# A minibinder against fatty acid-binding protein 3

Our target is fatty acid-binding protein 3, the muscle and heart form.

Target sequence: MADAFIGTWNLKESKNFDEYMKGIGVGFATRQVANMTKPTTIISKEGDVFTLKTVSTFKSTEINFKLGEEFDETTADDRKVKSVITLDGGKLLHVQKWDGKETTLLREVSDNNLTLTLTLGDIVSTRHYVKAE

Starting binder, 92 residues: DDKDELKEEIGKIIIKFVEKIFNPEEDLKEILIEFLESLLEVVEEYGGEGDIFTGEIEDLIEELEENEDVDNKEDIFFILIKAIELLDKYLP

This is the structural model for those sequences.
């Protein structure tokens, strides 16, 4: 159910995130800061429109979307992408396409845990979030 | 090579600085100035590629030291972001 994703989620752990960031083109100095940053993701819904905010000390982003409808997104790392977000088997699947490339951001919730899986070709990164009180 | 070693030293400086920022008992303005000065020292030690970069970093230090209004988190983080962008420009 999409309602399981609604809430405030705090990052606790990341694996292989530096390699993912390299793959999408993030510069060295930015990666050092990002590797140490533990953002909060806030997901809410009003009617059919979802809002997904990612908030950190250094940078915040916000996207607003309807499931299955393509939208333009400027990513935190300043890529201009075409995005579609769908609910696939209870998982929230976000596909970004730009410059003939594609990356996926898959979110899964179990109890108070949200796992974000970032995929770019053979590169796979996981980021583990825990629901805030 | 020399660029890989410079990146490694700059990475250590960034990590140390970010750790200090997450321990809020210190003066953020002083921490940022120390960070910028550490970047200048390392770039000068490895030589050669930093004339525009060092000039831009020196301008940020001057802004921090001379502008009494730059003492809140938002202004300090803005300068930090500028410095990180400069680093990615010179050491992508």
């Amino acid at each position: 159910m999409a309602d399981a994703f609604i809430g405030t989620w705090n990052l606790k752990e990341s694996k292989n995130f530096d390699e993912y960031m390299k793959g999408i083109g993030v510069g060295f100095a930015t990666r050092q800061v990002a590797n140490m940053t533990k953002p909060t993701t806030i997901i809410s819904k009003e009617g059919d429109v979802f809002t997904l905010k990612t908030v950190s000390t250094f940078k915040s982003t916000e996207i607003n979307f309807k499931l299955g409808e393509e939208f333009d997104e400027t990513t935190a790392d300043d890529r201009k992408v075409k995005s579609v977000i769908t609910l696939d088997g209870g998982k929230l699947l976000h596909v970004q396409k730009w410059d003939g490339k594609e990356t996926t951001l898959l979110r899964e919730v179990s109890d108070n845990n949200l796992t974000l899986t970032l995929t770019l070709g053979d590169i796979v990164s996981t980021r583990h979030y825990v629901k805030a009180e | 090579d020399d660029k890989d070693e410079l990146k490694e030293e700059i990475g250590k400086i960034i990590i140390k600085f970010v750790e200090k920022i997450f321990n809020p008992e210190e003066d953020l303005k002083e921490i940022l100035i120390e960070f910028l000065e550490s970047l200048l020292e390392v770039v000068e030690e490895y030589g050669g590629e930093g004339d525009i970069f060092t000039g831009e970093i020196e301008d940020l230090i001057e802004e921090l030291e001379e502008n009494e209004d730059v003492d809140n988190k938002e202004d300090i983080f803005f300068i930090l972001i500028k410095a990180i962008e400069l680093l990615d420009k010179y050491l992508p």

Every structure here, and every verdict on binding, comes from a computed prediction rather than a measurement.

## Binder helices 1 and 4 against the target's A29 helix

We begin by setting a binder with K7→W, F77→T and I84→W against the starting design, and its predicted binding is far inferior. Originally, binder K7 lies against target F28, F77 against target T57, and I84 across target A29, T30 and V33. The variant cannot be placed reliably on the target. Tryptophan may be too bulky at 84, though three simultaneous substitutions leave the cause open. The starting design remains our incumbent, the design to beat.

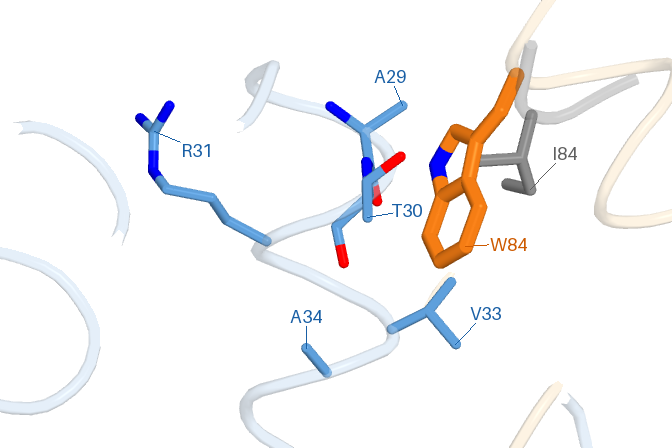
I84→W, with the variant laid onto the earlier pose, shows the old side chain in gray, the new in orange, and target A29, T30, R31, V33 and A34 in blue. Throughout, dashed lines are the polar contacts of just the one model drawn; the text follows the consensus of the predictions, so the two can differ.

After I15→A, L87→Y and L91→K, the binder is predicted to hold on much more loosely than the incumbent. I15 normally meets target M36, L87 covers target A29, and L91 just grazes target F28. Again no dependable pose emerges. We have shrunk one hydrophobic side chain, enlarged another and put a charge on the third, and any of these could matter.

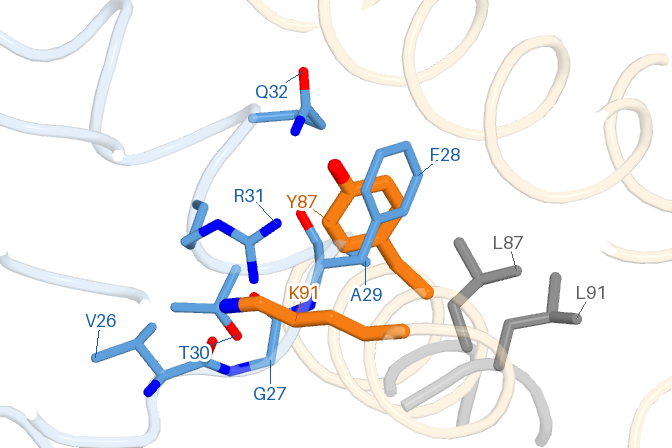
L87→Y and L91→K are shown near target V26 through Q32, with the variant laid onto the earlier pose.

With I14→Y, I15→M and I84→L, computed affinity decreases sharply. These isoleucines reach along the target helix: I14 to A29 and Q32, I84 to A29, T30 and V33, and I15 to M36. The replacements are still largely hydrophobic, yet the docking becomes uncertain. Perhaps this surface cares about shape as well as greasiness.

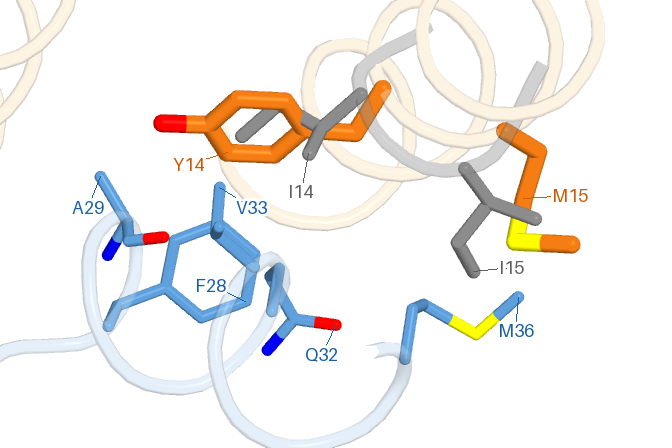
I14→Y and I15→M appear beside target F28, A29, Q32, V33 and M36.

The G11→S, I14→V, L87→F variant is modelled as a much weaker binder than the incumbent. G11 only brushes target F28 and Q32, while I14 and L87 both touch target A29. With no trustworthy pose, we can only speculate that trimming one neighbor of that alanine and enlarging another spoils the fit.

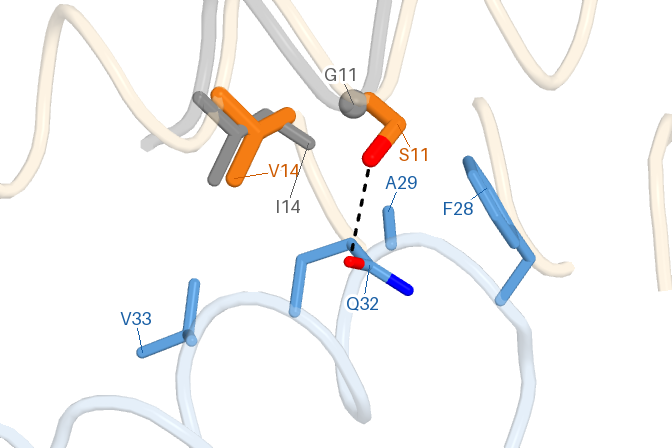
I14→V and G11→S are drawn with target F28, A29, Q32 and V33.

Now take I14→L, E19→Q and L87→Y: a far weaker predicted hit. Two residues around target A29 change again, along with E19, which rests against target M36. The first two substitutions look conservative, but leucine branches differently from isoleucine, and tyrosine at 87 adds a whole ring. The complex is too uncertain to tell us which matters.

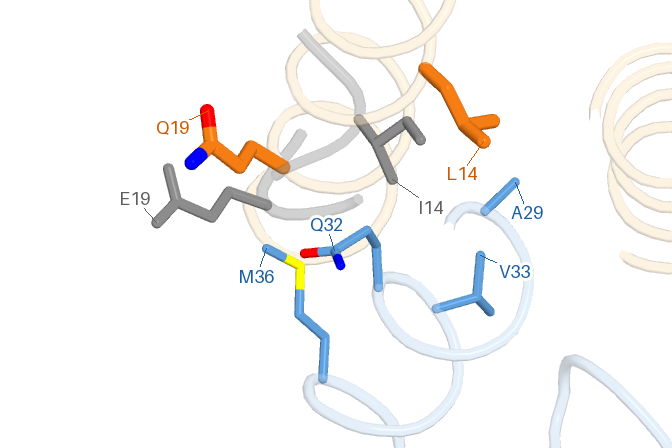
I14→L and E19→Q are seen with target A29, Q32, V33 and M36.

## Helix 1 along target F28 and M36

Predicted affinity for the V18→E, E19→D, L87→V variant goes down steeply. This time we have contacts to read. E18 still meets target M36, V87 still meets target A29, and binder I81 picks up target F58, but the shorter D19 loses M36. A carboxylate at 18 may be costly beside methionine, since burying a charge strips away its water.

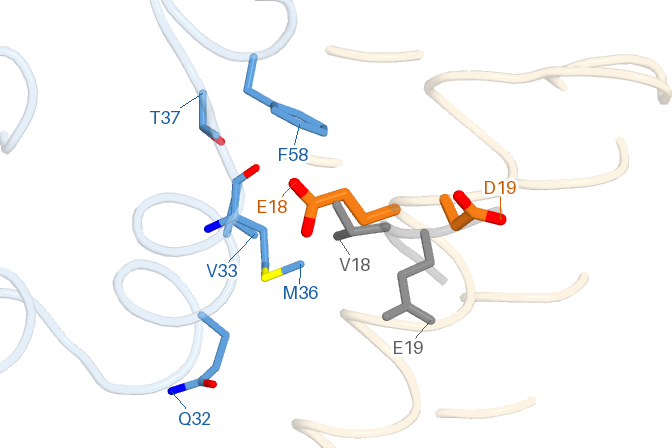
V18→E and E19→D are shown with target Q32, V33, M36, T37 and F58.

Set against the incumbent, the I10→L, F22→L, L36→I variant comes out inferior in predicted binding. L10 only skims target F28, where I10 sat firmly. L22 keeps target F58 and adds T57, and binder P92 gains a backbone hydrogen bond to target F28. Binder position 36 has no lasting target contact either way. These mixed changes do not clearly explain the decline.

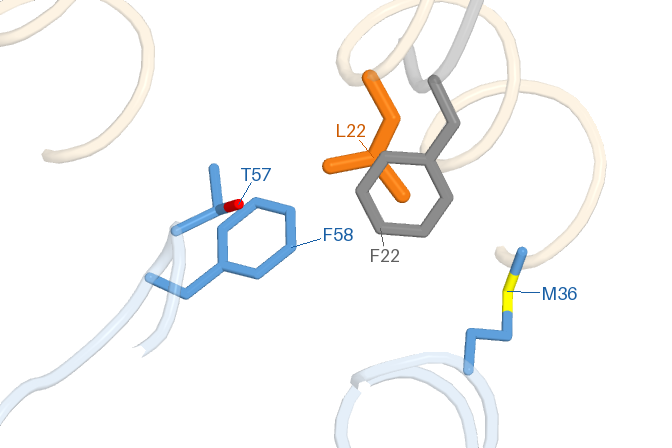
F22→L appears with target M36, T57 and F58.

After K7→L, I15→E and I84→L, the binder is expected to hold about as tightly as the incumbent, which stays in place. L7 keeps target F28 and E15 keeps target M36, while L84 retains target A29 and V33 but loses T30. Binder V18 gains target V33, and E19 lets go of M36. So leucine at 84, part of an earlier large loss, is tolerable in this company, as is a charge at 15.

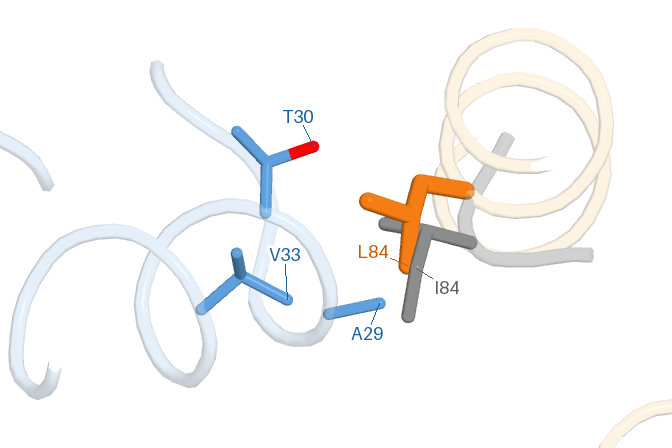
I84→L is drawn against target A29, T30 and V33.

## The target's T57–F58 loop and the surrounding contacts

Following K7→R, I15→L and F77→I, modelled affinity increases. R7 and L15 keep their predecessors' partners, target F28 and M36. Position 77 switches: phenylalanine lay against target T57, whereas isoleucine meets F58. Binder I81 also reaches F58, and binder F22 adds target M36. Gathering hydrophobic side chains around the F58 ring is a plausible explanation, though no substitution is tested alone. All three carry forward into the new incumbent.

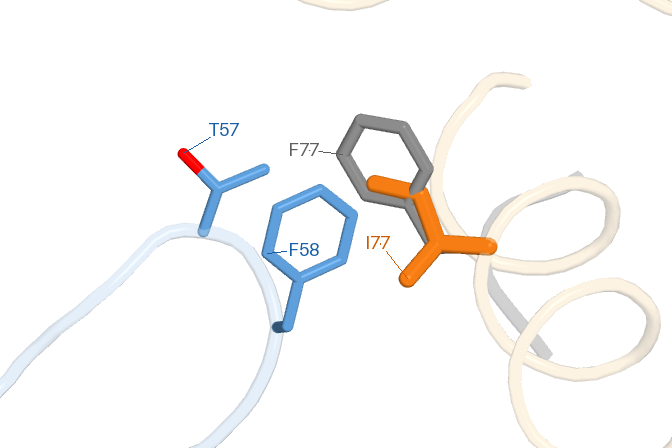
F77→I is shown beside target T57 and F58.

The I14→A, I77→F, L87→P variant is predicted to be a far weaker binder than this incumbent, and it has no reliable placement. It alters I77 at target F58, I14 at target A29 and Q32, and L87 at target A29. Phenylalanine at 77 was compatible with docking in the starting design, so suspicion falls more on the others: alanine removes most of a side chain, and proline tends to break a helix.

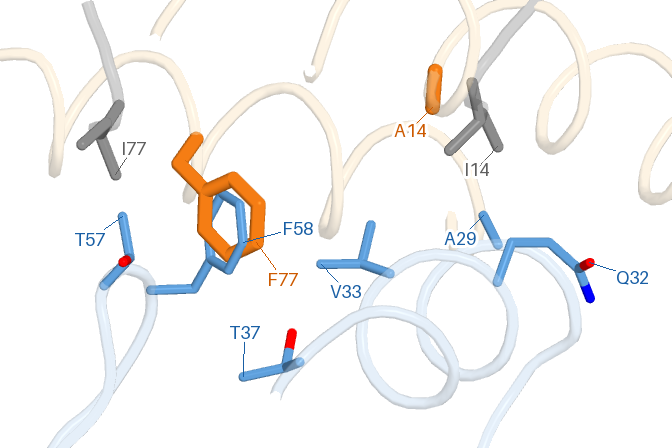
I77→F and I14→A, with the variant laid onto the earlier pose, appear with target A29, Q32, V33, T37, T57 and F58.

Next comes the binder with V18→T, F22→L and L80→F: a stronger predicted hit. T18 keeps target M36 and F58 and adds V33. L22 holds F58 while trading M36 for T57. The larger F80 spans target V33 and F58, where leucine reached only F58. Elsewhere, L15 gains target Q32 and I10 loosens from target F28.

The gain may come from filling the space between the target's helix and loop more completely. Notice that F22→L also belonged to an earlier losing set, so we credit the combination. It becomes the incumbent.

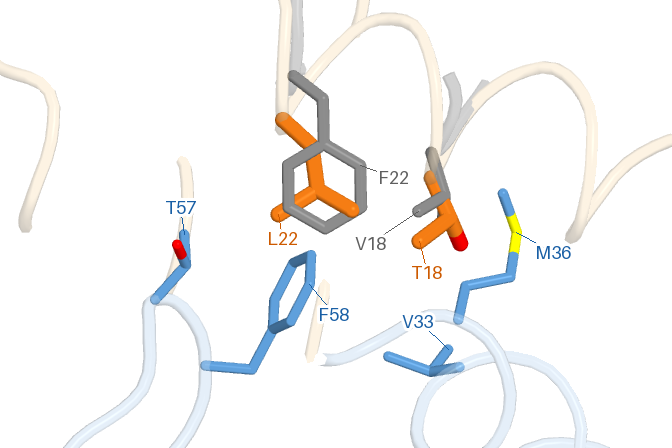
V18→T and F22→L are seen with target V33, M36, T57 and F58.

For I21→Q, K73→E and I84→V, predicted affinity goes down. Q21 still touches target F58, and V84 keeps target A29, T30 and V33. E73 loses the lysine's faint contact with target T57, and binder L22 loses T57 too. A polar amide beside F58 and a smaller residue at 84 could each mean less hydrophobic burial, even with the same partners.

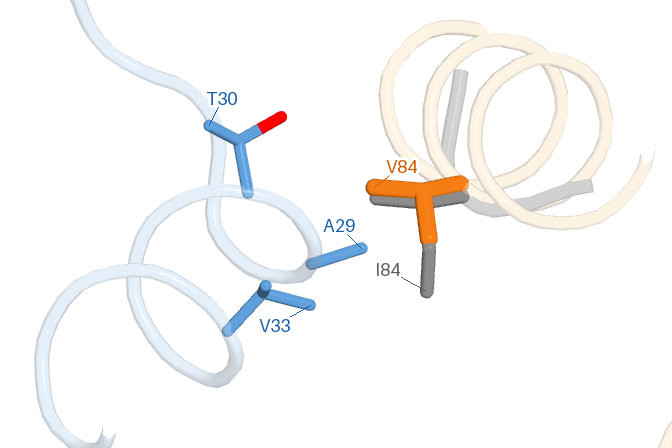
I84→V is drawn with target A29, T30 and V33.

We compare R7→V, G11→T and E19→L with the incumbent, and computed binding is inferior. V7 stays against target F28, T11 now leans on that ring, and L19 makes fuller contact with target M36. Binder L22 also reaches M36, while L15 loses target Q32. The contacts offer no clear explanation, but they do show that touching more of the target need not help.

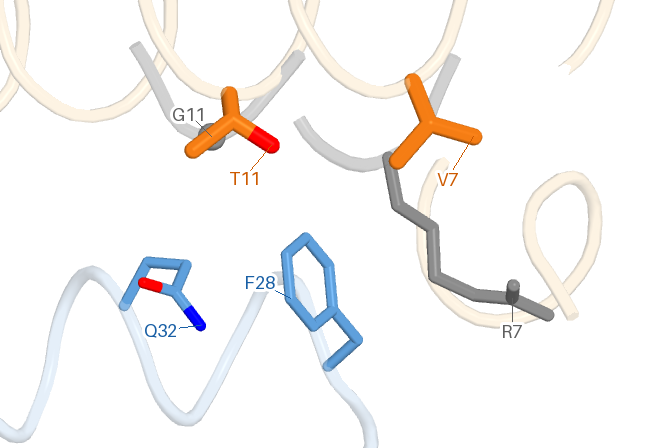
G11→T and R7→V appear beside target F28 and Q32.

After I14→K, L22→F and I81→V, the modelled grip is far looser than the incumbent's. The binder adopts a different pose. Position 14 leaves target A29 and Q32, position 22 leaves target T57 and F58, and position 81 leaves F58 as well. Earlier incumbents carried F22, so a likelier cause is the charged lysine in a hydrophobic site, perhaps aided by the smaller valine.

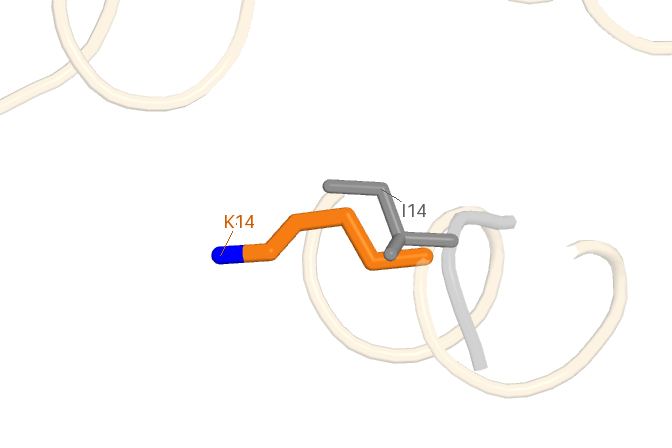
I14→K is shown with the old binder laid onto the new pose, where no target residue is close enough to draw.

## Polar and hydrophobic contacts, from target G27 to F58

With I10→M, D88→E and L91→R, expected affinity decreases greatly, and the pose becomes uncertain. I10 and L91 only graze target F28, but D88 does much more. It nestles against target G27 and A29 and hydrogen-bonds to the backbone of F28, A29 and T30, as well as to the T30 side chain. This resembles a helix cap, in which a carboxylate accepts bonds from a helix's exposed first amides. Glutamate's extra carbon may upset that geometry.

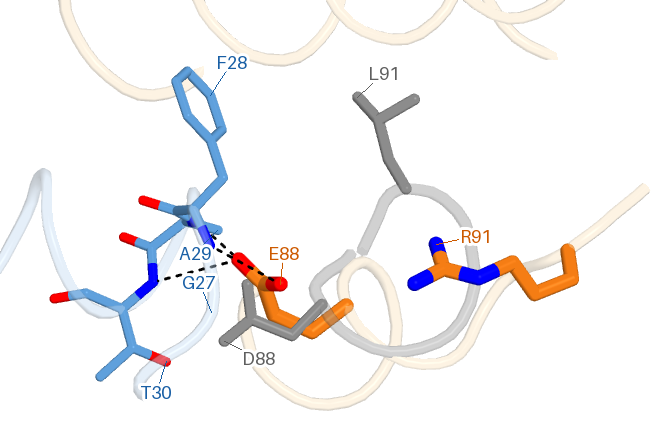
D88→E and L91→R are drawn with target G27, F28, A29 and T30.

The L15→I, I84→S, D88→S variant is computed to be a much weaker binder than the incumbent. I15 keeps target M36 but loses Q32, and little S84 hardly reaches target A29, T30 and V33. S88 preserves the hydrogen bonds to A29 and T30, yet loses the bond to target F28 and the close fit against A29. A partial cap beside an underfilled hydrophobic site would plausibly explain the loss.

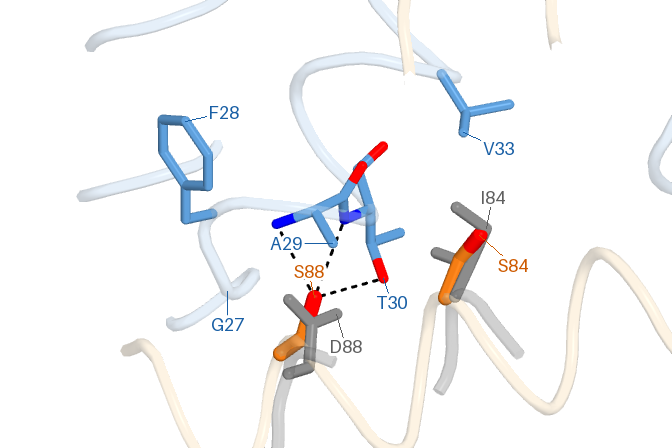
D88→S and I84→S appear with target G27, F28, A29, T30 and V33.

Consider E19→K, I77→Q and F80→I: a far weaker hit by prediction. Q77 exchanges its contact with target F58 for a hydrogen bond to the target's T57 backbone, and I80 keeps F58 but misses V33. Binder I81 loses F58, T18 loses V33, and L15 loses target Q32. Although K19 settles against target M36 and I10 regains target F28, those gains apparently cannot repay the thinner packing around V33 and F58.

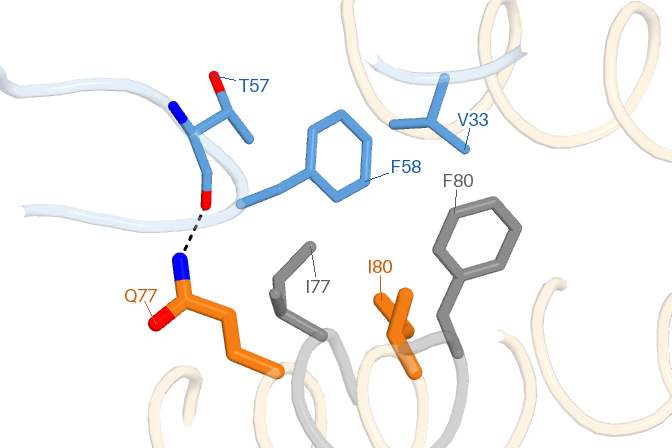
F80→I and I77→Q are shown with target V33, T57 and F58.

With L15→V, I21→V and L87→N, predicted affinity goes down a long way. V15 keeps target M36 without Q32, V21 still meets target F58, and N87 makes only glancing contact with target A29. Binder F80 slips off target V33, while L22 gains M36. Two shorter side chains and a polar one probably leave the hydrophobic surface less well covered, and the incumbent stays.

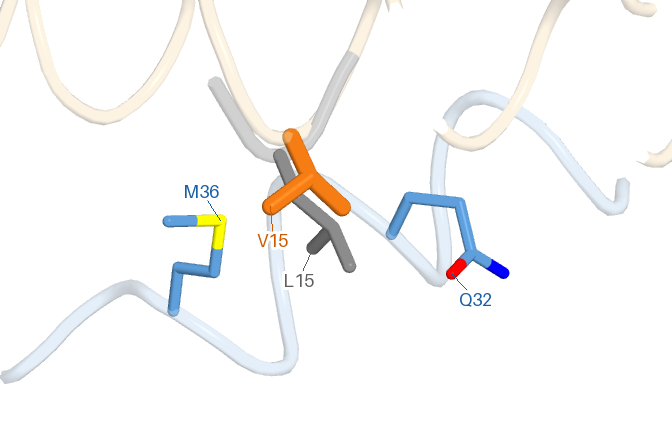
L15→V is seen beside target Q32 and M36.

## The whole interface

Our best design overall combines K7→R, I15→L and F77→I with V18→T, F22→L and L80→F. It is predicted to bind better than the start, with a confidently modelled interface.

Final binder: DDKDELREEIGKIILKFTEKILNPEEDLKEILIEFLESLLEVVEEYGGEGDIFTGEIEDLIEELEENEDVDNKEDIIFIFIKAIELLDKYLP

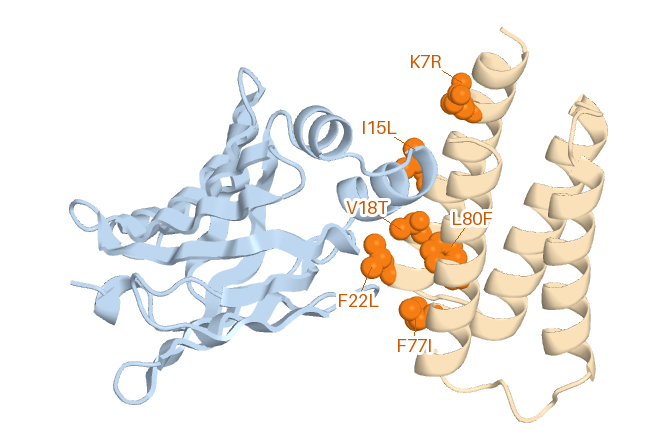
The whole complex shows the target in pale blue, the binder in pale orange, and side chains that differ from the start as orange spheres.

So what does this target want? Because substitutions always came in groups, our reading of each position is an inference.

At the start of the target helix, the predictions favor aspartate at binder position 88, bonding to target F28, A29 and T30. Around target A29, they favor I14, I84 and L87. Every variant altering 14, 87 or 88 fares far worse. Position 84 accommodates leucine in one setting, while tryptophan, valine and serine appear only in losing sets.

Around target V33, M36 and F58, they favor a close, mostly hydrophobic cluster: I21, L22, I77 and I81 at the F58 ring, an aromatic F80 bridging to V33, and a small, uncharged T18 between helix and loop. Toward the edge, L15 covers target Q32 and M36 and R7 lies against target F28, although both positions tolerate some variety.

The predictions argue against bulky rings beside target A29, charges at 14 or 18, a longer or shorter residue at 88, and trading the hydrophobic packing around target F58 for polar contacts.